# Mutating a nanobody against a PIG-L family deacetylase

The target is a PIG-L family deacetylase from Alphaproteobacteria.

Target sequence: MTERYNAPLLAAAAAAPFATIDELSGGGAVLVLAPHPDDETLACGAAIAAAAEAEIEVRVAIVTDGSRSHRASARFPAERLAALRRREVTRAVGILSEGHVTPIWLGYTDLAAPEDEATFLELADRLGDLSGISAVWTTWGGDPHPDHLRTWRLALWLSARLGSQLWGCPVWGRLGTSWPVPRAMRRFASDPWRPRKARAVEAHVSQMTRLIDDDPDGFMMPPGLKTHFIATDEIFIRS

Starting nanobody, numbered sequentially along the chain: DVQLQASGGGSVQAGGSLRLSCVASQNISRLVKLGWYRQVPGSQRERVALIKVVYIEYAGSVEGRFTISRDNAKNSIYLQMNNLKPEDSAVYYCRAEGEDDYWGQGTQVTVSS

Predicted structure:
Amino acid sequence: MTERYNAPLLAAAAAAPFATIDELSGGGAVLVLAPHPDDETLACGAAIAAAAEAEIEVRVAIVTDGSRSHRASARFPAERLAALRRREVTRAVGILSEGHVTPIWLGYTDLAAPEDEATFLELADRLGDLSGISAVWTTWGGDPHPDHLRTWRLALWLSARLGSQLWGCPVWGRLGTSWPVPRAMRRFASDPWRPRKARAVEAHVSQMTRLIDDDPDGFMMPPGLKTHFIATDEIFIRS
Amino acid sequence: DVQLQASGGGSVQAGGSLRLSCVASQNISRLVKLGWYRQVPGSQRERVALIKVVYIEYAGSVEGRFTISRDNAKNSIYLQMNNLKPEDSAVYYCRAEGEDDYWGQGTQVTVSS
């Protein structure tokens, strides 16, 4: 569907006010919840870079292992693909944060992100001390992907308990959604960090190239869409 | 567990059209790959059309002639096949992928010259 963007959403975003990094952080530390390795970079990589440069504490947690992007690959069975994608996101977050942030790898299976409160509690314990988190950034719940909706619900549950802000950053919602156009949007100007975001996007080699070429149904980011994520302002939807 | 029921196959002369349907037993909005594959006896199953989240890929041999679509309210996936050719004759299988990979039982398409 490289031929079609979610024009209503993108038009609303283009009319939205710009946010500063201080507004998006809520005055404290930020927790980023990424459903898959790459979502943190695609959705809010420029904002992560900006927060790190402003010396705002950022924690990046990767919820699922991305092991199902190339299910039919004999060269990259699930465990090997997960290990590769863990290395890719570690490199990408390192690029964005200039080495200051190592992502927390939660390791849930791709397409099986947590959905229930018992698992949310176990996950929250694994994240460690969350005092001081004033904003949660995650993918938008309107993204038409089950792990994005599940991670959105996790973020809602968690931010309510922390008393933090919650911002949803569309990835797939930029192409289409069944959700209404949201009212509380901000843009984050990505221009100053675009070269760094581009390098971080490219670090996700398994998703951005044909490195894994023995699964004809495997995921590869269309070049036009890759350019879109690098070149356009990031969208933050207030919950 | 997702059950897929494919239908709409049949016999048609070259140049004709068919519309395949695949009904899922549960909500397809939770599924990330939805598509149609076909198999000729003695050959491997090949991709015809696949919806990957929000974008669609077609096999080169069917591009411009076939259209895949989905209707989440009806838990259904469709394949509109126009300008059919004898080489399109095959058993057509629908596929859905979520936590597991699910396949329909197939529906026969026969295109006579």

All structures and binding outcomes here are computed, not measured.

## Mutant 1: Asp101 to Pro

Asp101, in the nanobody's CDR3, only grazes the target's Arg71. What does proline do here?

Prediction: Affinity is essentially unchanged, and the starting design remains the incumbent. Proline grazes Arg71 too, although the binder's Arg95 loses its salt bridge to the target's Asp217. Position 101 probably contributes little.

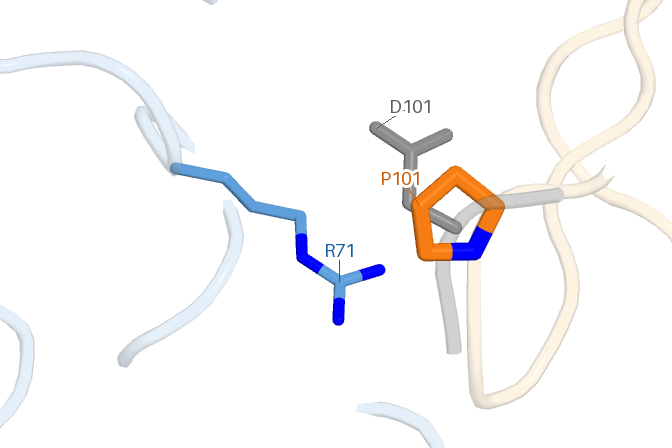
Asp101 to Pro beside the target's Arg71, with the old side chain gray, the new one orange and target residues blue. Dashes in these pictures mark polar contacts in a single prediction; the text goes by what most predictions agree on, which may be fewer bonds.

## Mutant 2: Arg30 to Glu, Glu99 to Trp

Arg30 in CDR1 forms a salt bridge with the target's Glu115 but lies near its Arg150 and Arg153. Glu99 in CDR3 makes backbone hydrogen bonds with the target's Arg68 and Arg71. How do a charge reversal and a large aromatic ring fare?

Prediction: The mutant is predicted to bind far more tightly and becomes the incumbent. Trp99 keeps the bond to Arg68 and lies against Arg68, Thr109 and Leu111, while Glu30 just brushes Pro146. The binder's Val54 gains contact with the target's Trp172, though Gly98 loses its bond to Arg71. Added buried surface and relief of charge repulsion may both help; their shares cannot be separated.

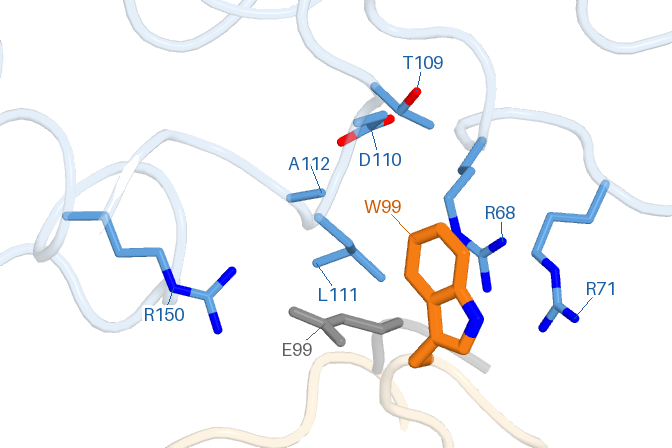
Glu99 to Trp, with the target's Arg68, Arg71, Thr109, Asp110, Leu111, Ala112 and Arg150.

## Mutant 3: Ile56 to Arg, Arg95 to Gln

Ile56 in CDR2 skims the target's Met1. Arg95 in CDR3 pairs with the target's Asp217 but sits near the like-charged Arg71. What follows from moving a positive charge from position 95 to 56?

Prediction: Predicted affinity is lower, so the incumbent stays. Arg56 only skims Met1, and Gln95 finds no lasting partner. The binder's Val32 loses Leu111, and its Lys33 and Arg47 lose hydrogen bonds to the target backbone. Removing the charge beside Asp217 may loosen this region, though the salt bridge vanished in mutant 1 without evident cost.

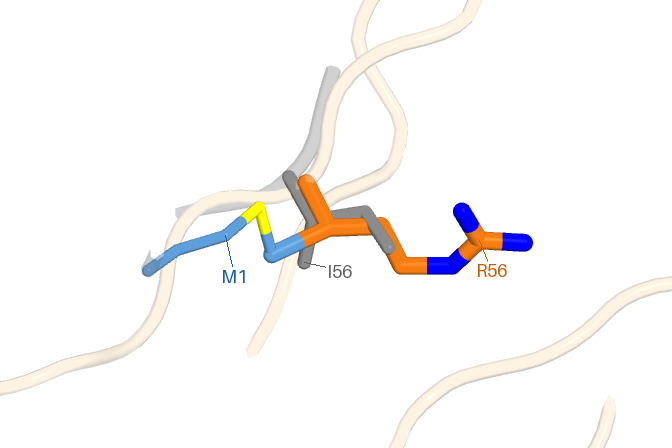
Ile56 to Arg beside the target's Met1.

## Mutant 4: Tyr55 to Met

Tyr55 in CDR2 rests against the target's Phe219 and Pro222 and hydrogen-bonds to the backbone of Met220. How does a flexible, nonpolar side chain compare?

Prediction: The calculation favors methionine, giving a new incumbent. Met55 gives up the hydrogen bond, keeps Phe219 and Pro222, and reaches Trp172. A pliable chain seems to fit this hydrophobic patch better than a rigid ring with a polar tip.

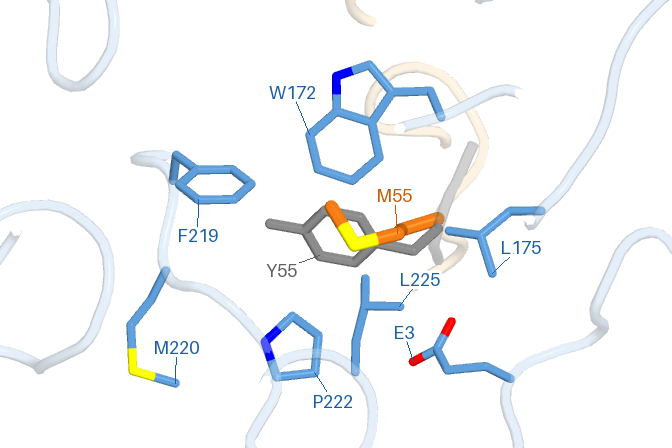
Tyr55 to Met among target residues including Trp172, Phe219, Met220 and Pro222.

## Mutant 5: Leu50 to Thr, Met55 to Leu, Gly98 to Thr

In CDR2, Leu50 leans on the target's Asp217, and Met55 meets Trp172, Phe219 and Pro222. Gly98 in CDR3 lightly touches the target's Arg68, Arg71 and Leu111. What is the effect of changing all three?

Prediction: This mutant is predicted to bind more weakly and is set aside. Leu55 keeps methionine's partners and Thr98 makes a backbone hydrogen bond with Arg68, but Thr50 falls away from Asp217 and the binder's Trp99 loses Leu111. The lost packing is a plausible cause, though no single mutation can be blamed.

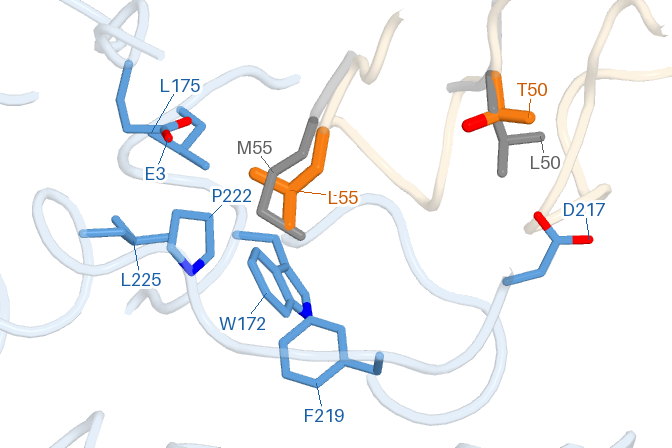
Met55 to Leu and Leu50 to Thr, with target residues including Trp172, Asp217, Phe219 and Pro222.

## Mutant 6: Leu50 to Phe

Leu50 sits against the target's Asp217. What happens when a larger hydrophobic residue takes its place?

Prediction: Predicted affinity is much lower, and Leu50 is kept. Phe50 still meets Asp217, but the binder's Val53 loses the target's Pro144. The ring may be too bulky, nudging CDR2 out of position.

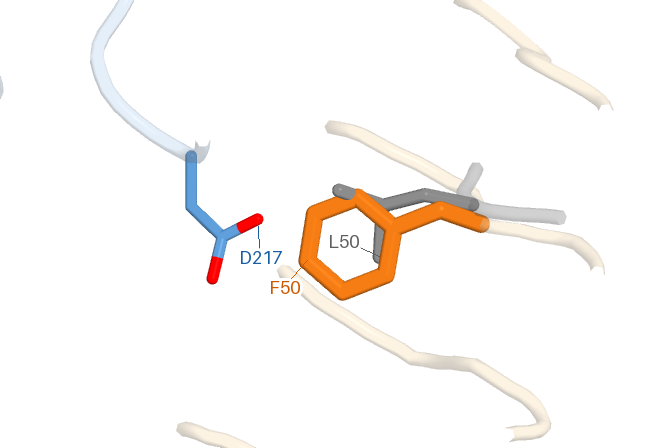
Leu50 to Phe beside the target's Asp217.

## Mutant 7: Leu50 to Tyr, Ile56 to Leu

Leu50 contacts the target's Asp217, while Ile56 has no steady partner in this incumbent. How does a hydroxyl-bearing ring at 50 fare alongside leucine at 56?

Prediction: By the model, this mutant is far less likely to bind, and the incumbent holds. Tyr50 lies against Asp217, and Leu56 grazes the target's Met1, Thr2 and Arg4. The binder's Glu30 and Glu57 gain contacts with Pro146 and Met1, respectively, but Val53 again loses Pro144. The parallel with phenylalanine suggests that position 50 accommodates rings poorly.

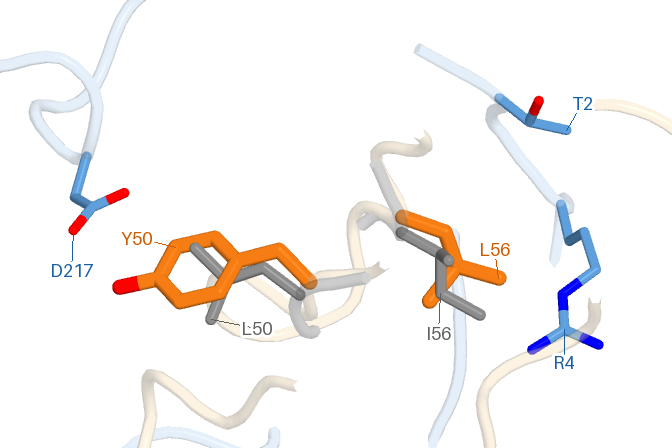
Leu50 to Tyr and Ile56 to Leu, with the target's Thr2, Arg4 and Asp217.

## Mutant 8: Lys33 to Tyr, Gly98 to Tyr

Lys33 in CDR1 hydrogen-bonds to the backbone of the target's Asp217, and Gly98 brushes Arg68, Arg71 and Leu111. What do two tyrosines change?

Prediction: The pair is predicted to be tolerated, with no clear gain, so the incumbent stays. Tyr33 merely skims the target's Ser69, Asp217 and Phe219, and Tyr98 skims Arg68 and Arg71. The binder's Glu30 gains Pro146, while Val32 loses Leu111 and Val53 loses Pro144. Lysine's hydrogen bond appears dispensable, and losing Pro144 seems insufficient to explain the results at position 50.

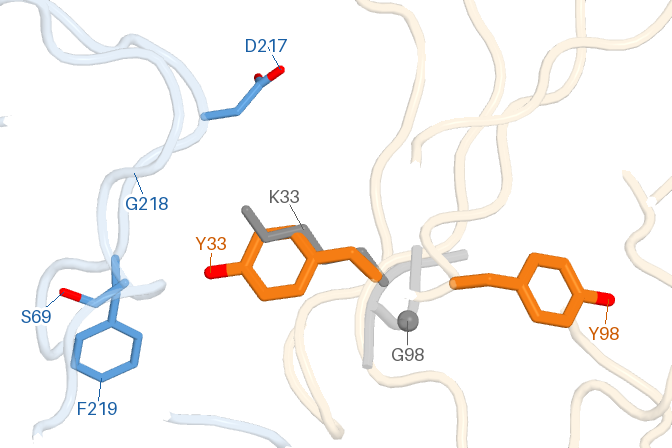
Lys33 to Tyr and Gly98 to Tyr, with the target's Ser69, Asp217, Gly218 and Phe219.

## Mutant 9: Lys33 to Thr, Met55 to Ile, Glu97 to Met

Lys33 bonds to the backbone of the target's Asp217, and Met55 contacts Trp172, Phe219 and Pro222. Glu97 in CDR3 lies along the target's Arg71 and forms a salt bridge with it. What comes of removing two charges and branching the side chain at 55?

Prediction: The combination is predicted to be advantageous and becomes the incumbent. Ile55 retains methionine's partners and adds Leu225. Met97 stays against Arg71, the binder's Gly98 regains its backbone bond to that arginine, and Thr33 makes no lasting contact. Fuller hydrophobic packing may outweigh the lost polar interactions, but the credit belongs to the set.

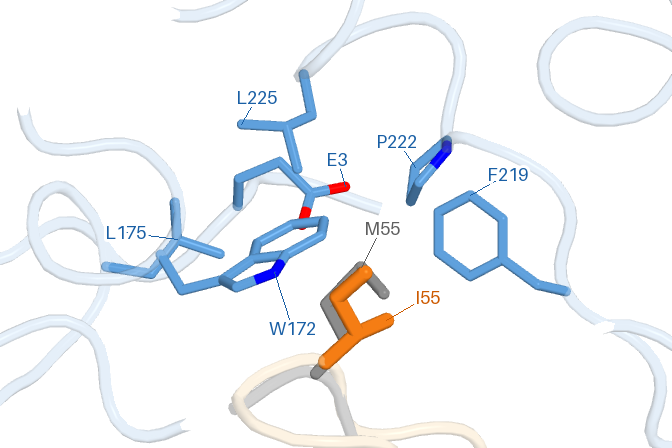
Met55 to Ile among target residues including Trp172, Phe219, Pro222 and Leu225.

## Mutant 10: Val54 to Ala, Ile55 to Tyr, Trp99 to Glu

Val54 in CDR2 touches the target's Pro144, Trp172 and Leu175, and Ile55 touches Trp172, Phe219, Pro222 and Leu225. Trp99 covers Arg68, Thr109 and Leu111, with backbone bonds to Arg68 and Arg71. What if 54 shrinks while 55 and 99 revert to their starting residues?

Prediction: The calculation strongly disfavors this mutant, and it is dropped. Ala54 keeps only Leu175, Tyr55 trades Leu225 for Leu175, and Glu99 keeps only its bond to Arg68. The binder's Leu50 and Lys52 stop packing against Asp217, and Lys52 loses its bond to Gly218. Thinner packing in both loops probably explains the fall.

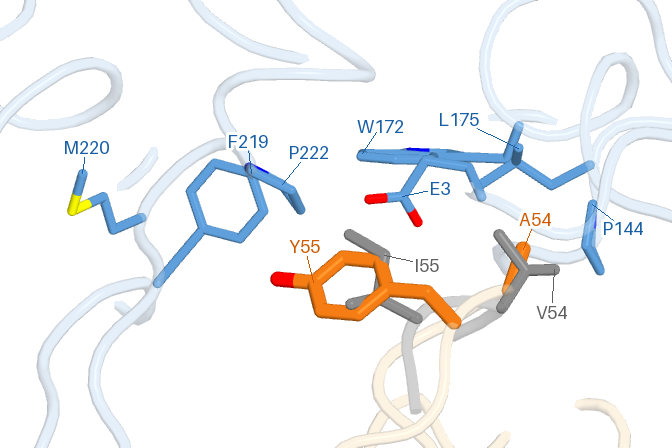
Ile55 to Tyr and Val54 to Ala, with target residues including Pro144, Trp172, Leu175, Phe219 and Pro222.

## Mutant 11: Val32 to Ile, Lys52 to Gln, Ile55 to Leu

Val32 in CDR1 nestles against the target's Leu111, His145 and Pro146. Lys52 in CDR2 lies along Asp217 and hydrogen-bonds to the backbone of Asp217 and Gly218. Ile55 spans Trp172, Phe219, Pro222 and Leu225. How do three modest substitutions add up?

Prediction: Binding is predicted to be weaker, leaving the incumbent in place. Ile32 keeps valine's partners and the binder's Glu30 gains Pro146, but Gln52 retains only the bond to Asp217, and Leu55 loses Phe219 and Leu225. The cost probably arises at 52, 55 or both.

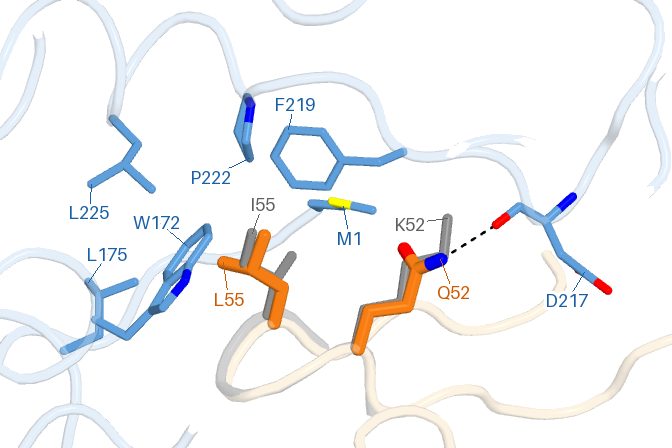
Ile55 to Leu and Lys52 to Gln, with target residues including Trp172, Asp217, Phe219, Pro222 and Leu225.

## Mutant 12: Lys52 to Phe, Trp99 to Val

Lys52 holds the target's backbone at Asp217 and Gly218, while Trp99 lies over Arg68, Thr109 and Leu111. How do phenylalanine and valine serve in their places?

Prediction: The pair is predicted to be severely damaging, and neither is kept. The model cannot place this binder reliably, so its contacts are unknown. Phenylalanine's ring cannot make lysine's hydrogen bonds, and valine offers much less surface than tryptophan; either could matter.

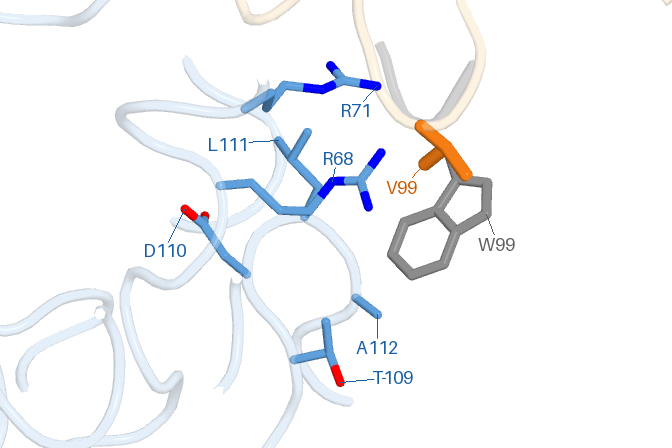
Trp99 to Val, laid onto the incumbent's pose, with the target's Arg68, Arg71, Thr109, Asp110, Leu111 and Ala112.

## Mutant 13: Glu30 to Val, Lys52 to Asn, Val53 to Phe

In the incumbent, Glu30 forms a salt bridge with the target's Arg150, and Lys52 bonds to Asp217 and Gly218. Val53 in CDR2 fits against the target's Pro144, His145 and Trp172. What results from removing both charges and enlarging 53?

Prediction: Predicted affinity is far lower, so the incumbent stands. No trustworthy binding arrangement emerges, leaving the reasons speculative. Valine cannot pair with Arg150, asparagine may be too short to replace lysine, and phenylalanine may crowd its site.

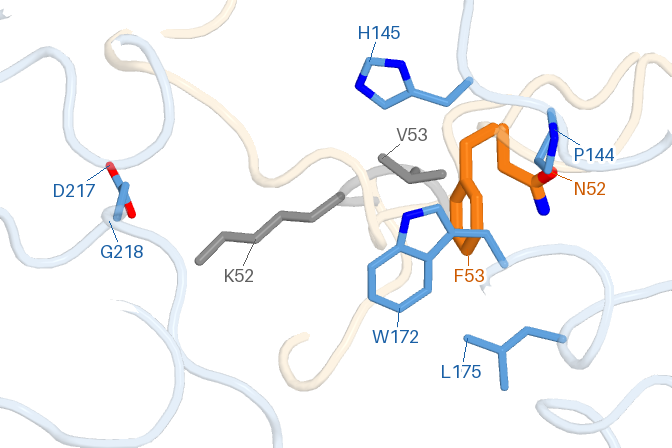
Val53 to Phe and Lys52 to Asn, with the target's Pro144, His145, Trp172, Leu175, Asp217 and Gly218.

## Mutant 14: Lys52 to Phe, Val53 to Pro

Lys52 engages the target's Asp217 and Gly218, and its neighbor Val53 meets Pro144, His145 and Trp172. What do a ring and a backbone constraint do here?

Prediction: This mutant is much less likely to bind, by the model, and is not carried forward. Its position on the target is uncertain. Proline may distort CDR2, and phenylalanine removes lysine's hydrogen-bonding group. Every mutant replacing Lys52 is disfavored, although each carries other mutations too.

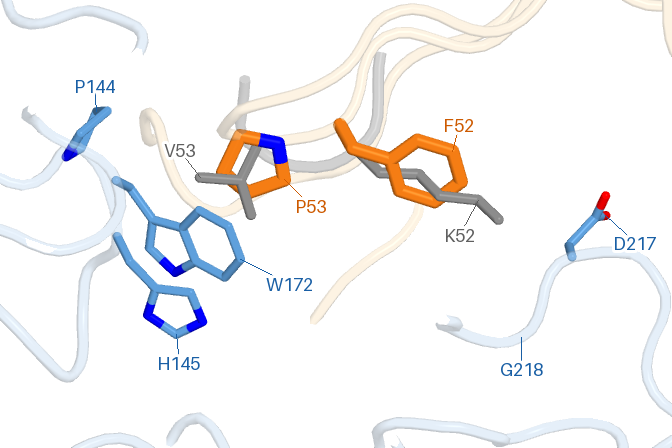
Lys52 to Phe and Val53 to Pro, laid onto the incumbent's pose, with the target's Pro144, His145, Trp172, Asp217 and Gly218.

## Mutant 15: Met97 to Pro

Met97 rests along the target's Arg71. How does proline behave at this point in CDR3?

Prediction: The mutant is predicted to bind more weakly, and Met97 stays. Pro97 contacts the target's Asp217 instead, while Trp99 gains packing against Arg71. The binder's Lys52 and Arg95 lose their hydrogen bond and salt bridge to Asp217, respectively, and Val53 loses Pro144. Proline probably reshapes the loop and disturbs the network around Asp217.

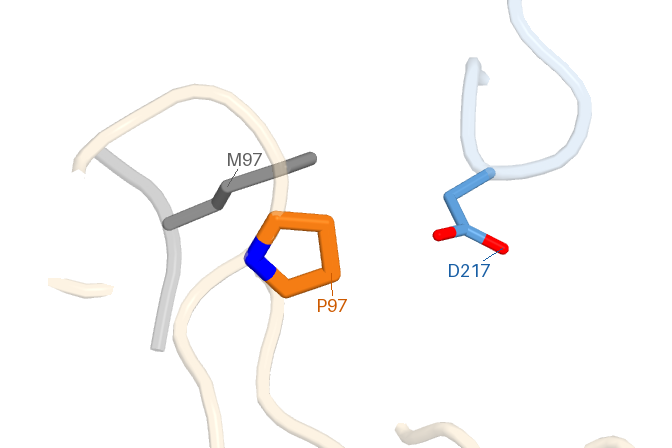
Met97 to Pro beside the target's Asp217, with the old binder laid onto the new pose.

## The best design

Mutant 9 is the best overall, carrying Arg30 to Glu, Lys33 to Thr, Tyr55 to Ile, Glu97 to Met and Glu99 to Trp. Its predicted affinity is far higher than the starting design's, and its interface is modelled with confidence.

Final sequence: DVQLQASGGGSVQAGGSLRLSCVASQNISELVTLGWYRQVPGSQRERVALIKVVIIEYAGSVEGRFTISRDNAKNSIYLQMNNLKPEDSAVYYCRAMGWDDYWGQGTQVTVSS

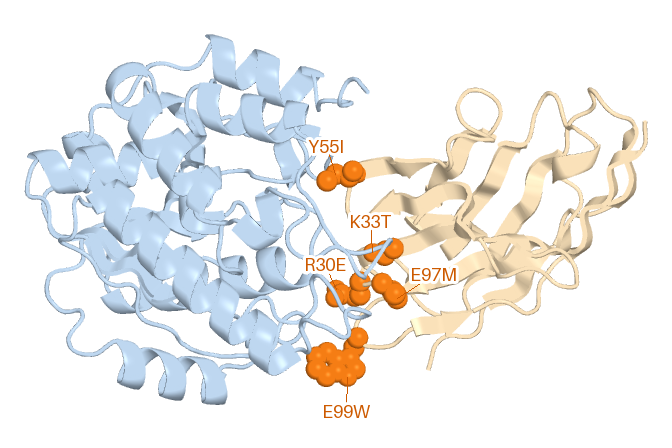
The whole final complex, with the target pale blue, the binder pale orange and side chains that differ from the start as orange spheres.

## What this target wants from a binder

The predictions favor compact hydrophobic side chains across the target's nonpolar surface. The binder's Val32 covers Leu111, His145 and Pro146; Val53 and Val54 cover the area around Pro144 and Trp172; and Ile55 reaches from Trp172 to Phe219, Pro222 and Leu225. At 55, methionine alone improves on tyrosine, while isoleucine is favored as part of a set.

Around the target's Asp217, the favored design keeps Tyr37 for a hydrogen bond, Leu50 for packing, Lys52 for bonds to the target backbone and Arg95 for a salt bridge. In CDR3, it places Met97 along the target's Arg71 and a large aromatic, Trp99, over Arg68, Thr109 and Leu111. An acidic residue at 30 complements the target's Arg150. Positions 33 and 101 appear more forgiving.

The calculations argue against aromatic rings at 50 and proline at 97. With less certainty, because these mutations come in combinations, they also disfavor replacing Lys52 or Arg95, putting phenylalanine or proline at 53, and shrinking Leu50, Val54 or Trp99.